# Nanobody variants against Csm2

The target was the CRISPR system Cms protein Csm2 from Enterococcus italicus.

Target sequence: MELAKTKTGEMIDLNFARKVVEENKRVKDNRGRQEIVLFNGLTTSKLRNLLELINHVYTKVYNSDDTTLSEDVRDELEYLKVKFAYESGREPAVRTFIEKTYVDKLVDVVLKKNTKKIFLDYCKYFEALVAYAKFYRMGD

Starting nanobody, numbered sequentially rather than by an antibody scheme: QLQLVESGGGLVQAGGSLRLSCTASGSARLIGWFRQGPGKEREFVAVISVLFGNTYYVDSVKGRFTISRDNAKNTLYLQMNSLKSEDTAVYYCAALTSLVSDEMYWGKGTRVTVSS

All structures and binding outcomes described here were computational predictions, and none was measured experimentally.

## Contacts with target Tyr58 and the region around Arg48

The first variant changed binder Leu51 to Ile and left predicted binding essentially unchanged. Both isomers lay against target Tyr58, which suggested that this contact was indifferent to where the side chain branched. The starting design remained the running best.

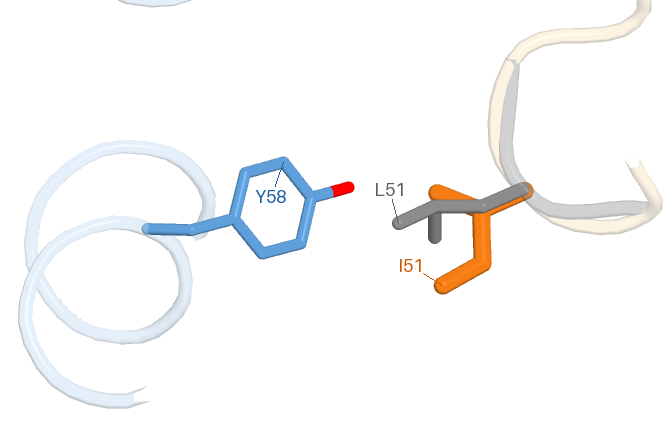
Binder Leu51 to Ile beside target Tyr58, with the old side chain in gray, the new one in orange and target residues in blue. Here and below, any dashes link polar atoms that lie close in one sampled model; the text follows the consensus of the predictions, so the two can differ.

Mutating binder Val100 to Leu gave a predicted gain, and this variant became the running best. Valine had touched target Arg48 and Leu51; leucine kept both and also reached Glu52. Its extra carbon probably covered more of this helical surface. The neighbouring binder Leu99 also acquired a backbone hydrogen bond to target Lys134.

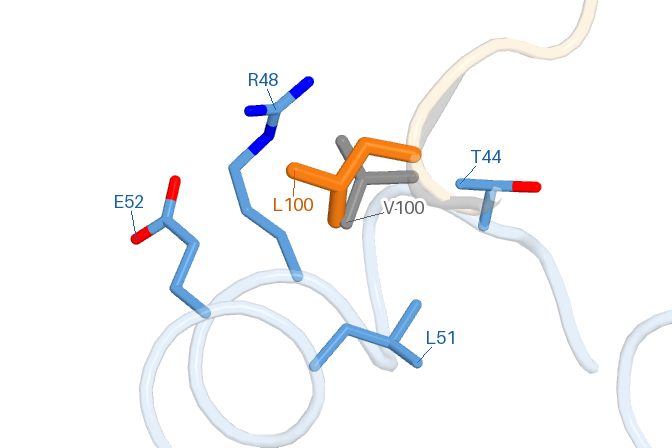
Binder Val100 to Leu, with target Thr44, Arg48, Leu51 and Glu52.

With binder Ser101 changed to Thr, the modelled interaction became slightly stronger, and the mutation was carried forward. Both residues made the same backbone hydrogen bond to target Lys134, so the contacts did not explain the difference.

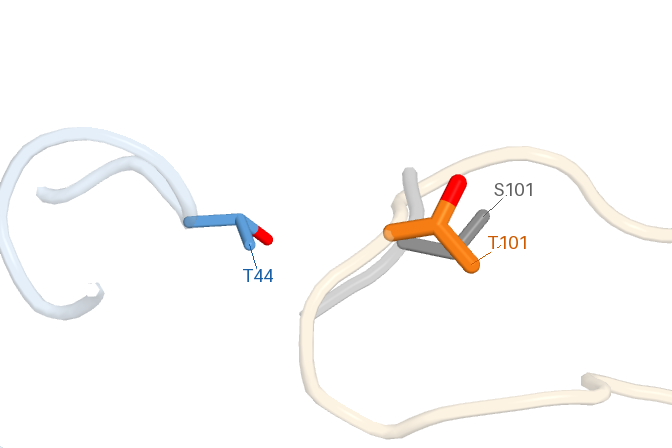
Binder Ser101 to Thr, near target Thr44.

Binder Leu51 to Ile, repeated on this new background, again made no appreciable difference to predicted binding and was not kept. The contact with target Tyr58 persisted. Elsewhere, binder Tyr56 gained a contact with target Ala131, while binder Phe34 lost one with target Phe135.

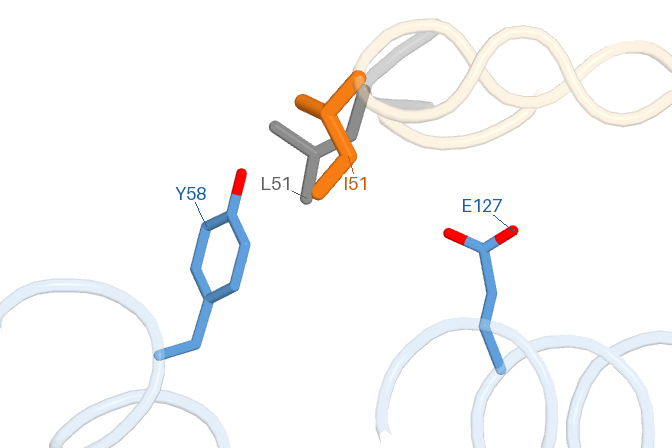
Binder Leu51 to Ile, with target Tyr58 and Glu127.

Changing binder Asp102 to Gly caused a large predicted loss. Aspartate had formed a hydrogen bond to target Thr44 and a salt bridge to Lys134, linking two parts of the target that are distant in sequence. Glycine offered only a backbone hydrogen bond to Lys134. The missing carboxylate was the likeliest cause, although glycine may also have loosened the loop, and a salt bridge between binder Asp59 and target Arg18 disappeared as well. Asp102 was retained.

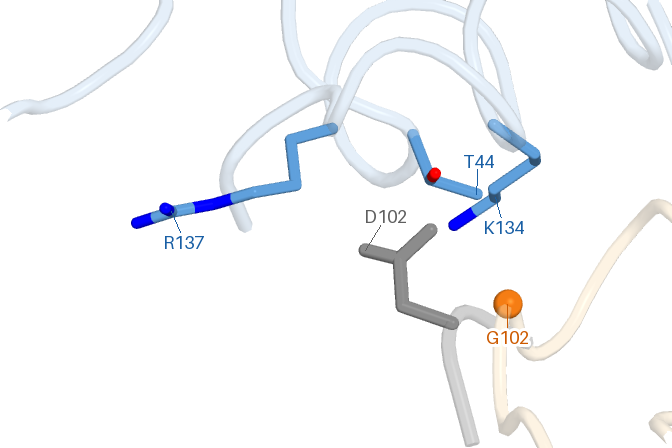
Binder Asp102 to Gly, with target Thr44, Lys134 and Arg137.

## The surface around target Glu127

Binder Phe52 to Gln was predicted to diminish binding sharply and was discarded. The phenyl ring had spanned target Tyr58, Cys123, Lys124 and Glu127, whereas glutamine kept only Tyr58. A flexible polar chain was apparently a poor substitute for a broad aromatic face, even with a new hydrogen bond from binder Asn54 to target Glu127.

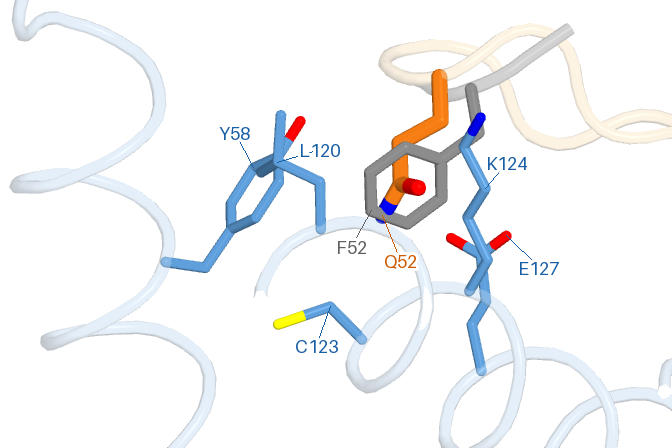
Binder Phe52 to Gln, with target Tyr58, Leu120, Cys123, Lys124 and Glu127.

When binder Asn54 was mutated to Asp, the modelled interaction weakened, and the running best stood. The two residues are nearly identical in shape, and both touched target Leu14. Charge was therefore the more plausible explanation, since the new carboxylate lay in the vicinity of the acidic target Glu127.

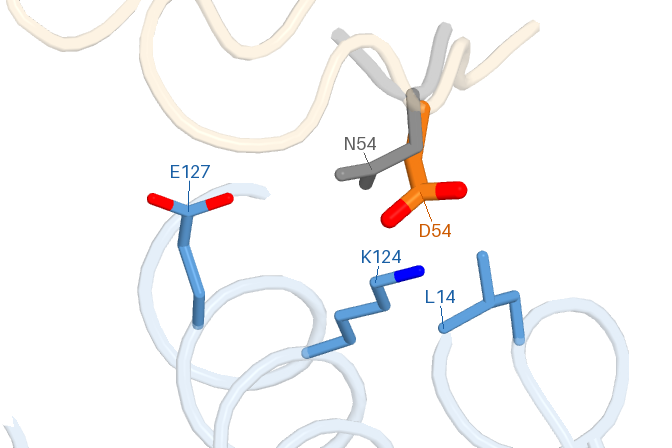
Binder Asn54 to Asp, with target Leu14, Lys124 and Glu127.

The variant carrying binder Tyr56 to Thr showed a large predicted loss. Tyrosine had hydrogen-bonded to target Glu127 while resting against Ala128, Tyr132 and Phe135, and threonine preserved only the Tyr132 contact. Although threonine also bears a hydroxyl, it seemed too short to deliver it to the glutamate or to cover the helix as the ring had. Tyr56 stayed in place.

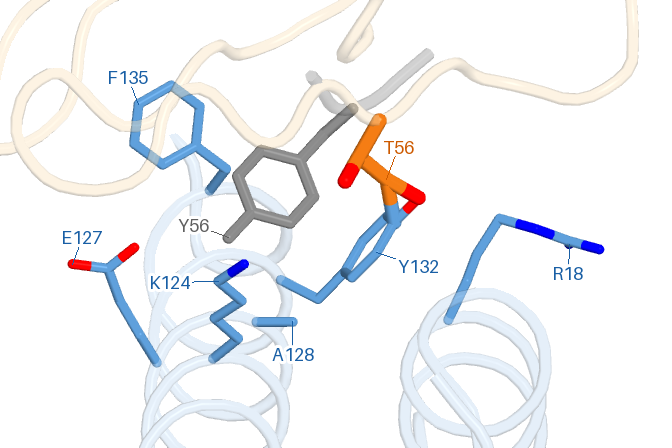
Binder Tyr56 to Thr, with target Arg18, Lys124, Glu127, Ala128, Tyr132 and Phe135.

Mutation of binder Leu30 to Lys greatly diminished predicted binding and was also rejected. Leucine had sat against target Glu127, Ala131 and Phe135, along one face of a helix. The lysine variant could not be placed reliably on the target, so its contacts were unknown. One possible explanation was the cost of burying a charge against the nonpolar alanine and phenylalanine.

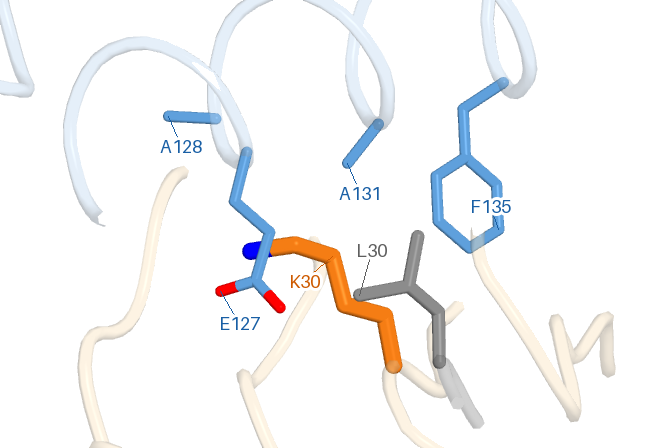
Binder Leu30 to Lys, with target Glu127, Ala128, Ala131 and Phe135.

## Contacts with target Lys134 and Tyr58

Binder Thr101 to His weakened the modelled interaction, so threonine was kept. The backbone hydrogen bond to target Lys134 survived, but binder Leu30 lost contact with target Glu127 and Phe135, and binder Phe34 also parted from Phe135. The bulkier imidazole may have shifted the seating of the nanobody in a way that the small serine and threonine did not.

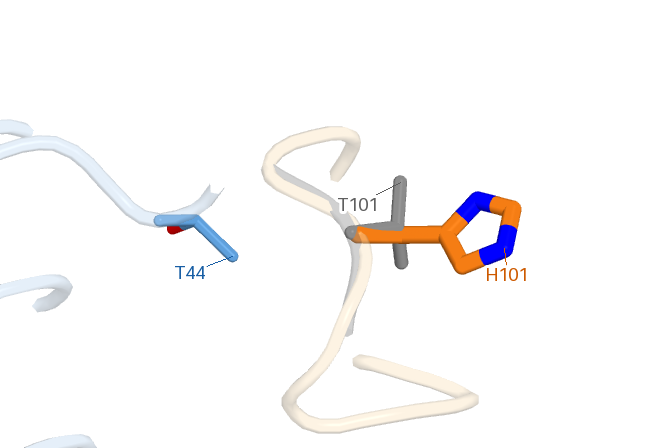
Binder Thr101 to His, near target Thr44.

Changing binder Leu51 to Gln brought a slight predicted gain and a new running best. Glutamine lay against target Tyr58, as leucine and isoleucine had, and no new contact accounted for the improvement. The position evidently did not require a purely hydrophobic side chain, perhaps because it was partly exposed to solvent.

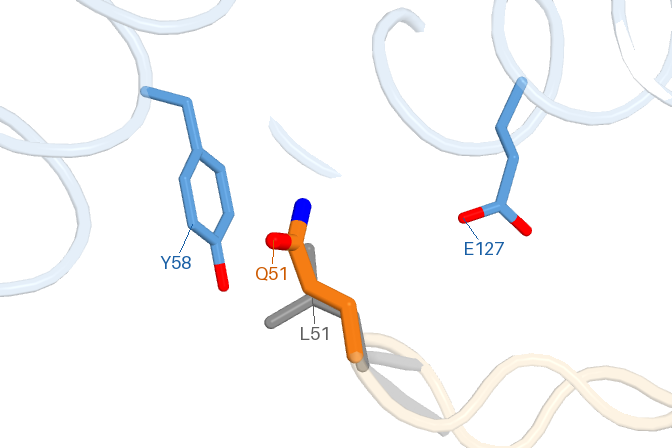
Binder Leu51 to Gln, with target Tyr58 and Glu127.

## The target helix from Lys124 to Phe135

With binder Leu30 mutated to Val, the modelled interaction became much weaker, and the variant was set aside. In the running best, leucine touched target Ala131 and Phe135, but the shorter valine reached only Phe135. Binder Leu99 also lost its contact with target Leu51 and its backbone hydrogen bond to Lys134. A new hydrogen bond between binder Gln51 and target Tyr58 did not compensate. Hydrophobicity alone thus appeared insufficient at position 30.

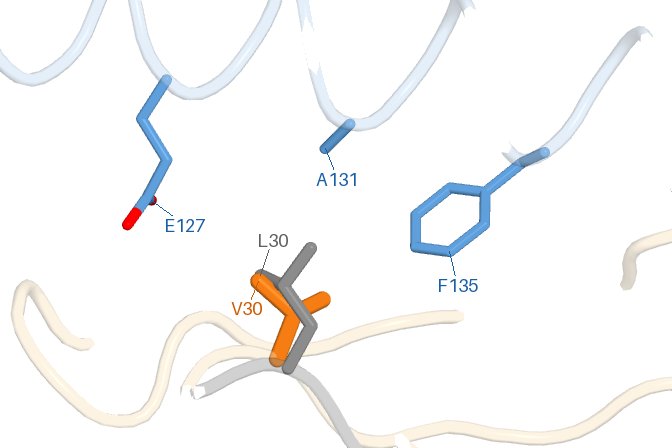
Binder Leu30 to Val, with target Glu127, Ala131 and Phe135.

Binder Asn54 to Thr was predicted to boost binding and entered the running best. Asparagine had by this stage rested on target Lys124, whereas threonine only grazed Leu14, Lys124 and Glu127, so direct contacts offered little explanation. A compact, neutral residue may have suited the loop while avoiding the charge that aspartate had introduced.

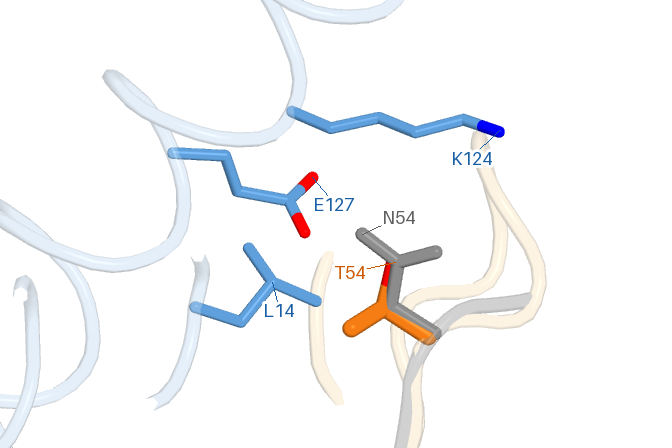
Binder Asn54 to Thr, with target Leu14, Lys124 and Glu127.

Enlarging binder Leu30 to Phe produced a predicted loss, and leucine was retained. Leucine now touched only target Ala131, while the ring reached Glu127 and Phe135 as well. However, binder Leu99 lost its contact with target Glu127, and the nanobody framework made new contacts with target Tyr136 and Gly139. The ring may have displaced the binder, which, together with the lysine and valine results, suggested a nonpolar space best matched by leucine.

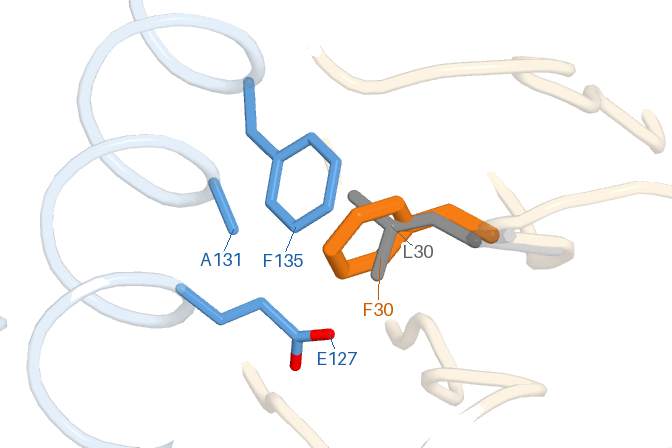
Binder Leu30 to Phe, with target Glu127, Ala131 and Phe135.

## The target surface from Arg48 to Glu52

Binder Leu100 to Met left the modelled interaction about as strong as before and was not adopted. Methionine reproduced leucine's backbone hydrogen bond to target Arg48 and its contacts with Arg48, Leu51 and Glu52. Either side chain seemed to supply the reach that valine had lacked. New backbone hydrogen bonds from the binder framework to target Gly139 and Asp140 brought no evident net benefit.

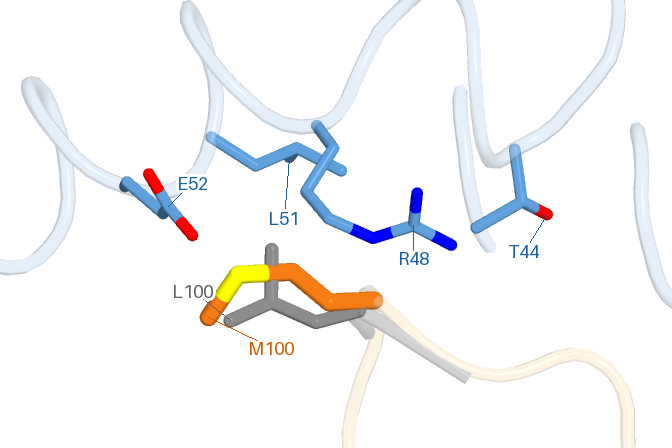
Binder Leu100 to Met, with target Thr44, Arg48, Leu51 and Glu52.

## The interface as a whole

The best design overall combined four binder mutations: Leu51 to Gln, Asn54 to Thr, Val100 to Leu and Ser101 to Thr. It showed a large predicted gain over the starting nanobody, and its interface was modelled with confidence.

Final sequence: QLQLVESGGGLVQAGGSLRLSCTASGSARLIGWFRQGPGKEREFVAVISVQFGTTYYVDSVKGRFTISRDNAKNTLYLQMNSLKSEDTAVYYCAALTSLLTDEMYWGKGTRVTVSS

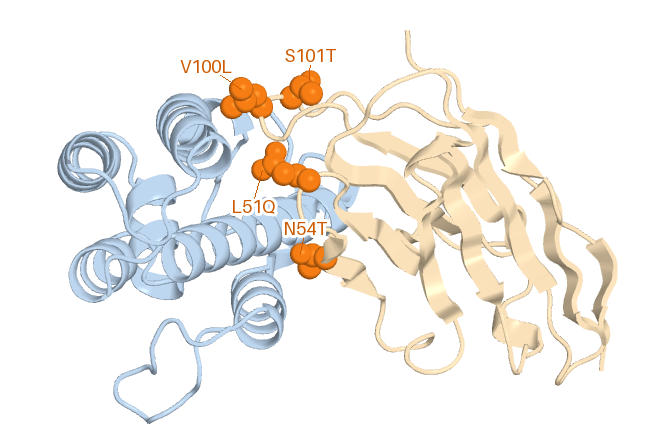
The final complex, with the target in pale blue, the binder in pale orange and the side chains that differ from the start as orange spheres.

Against Csm2, the predictions favored a binder that covered the target helix from Cys123 to Phe135 with well-fitted aromatic and aliphatic side chains while pairing with its charges. Binder Phe52 supplied a broad ring, Tyr56 a ring with a hydroxyl for target Glu127, and Leu30 a medium-sized nonpolar group against target Ala131. The carboxylate of binder Asp102 tied target Lys134 to Thr44. Binder Arg29, Ser49 and Leu99 also engaged target Glu127, although they were never varied.

Around this core, the predictions favored leucine or methionine at binder position 100 and threonine at 54, with slight preferences for threonine at 101 and glutamine at 51. They disfavored removing the rings at 52 and 56 or the acid at 102, placing a negative charge at 54 or a bulky ring at 101, and exchanging Leu30 for a charged, shorter or aromatic residue.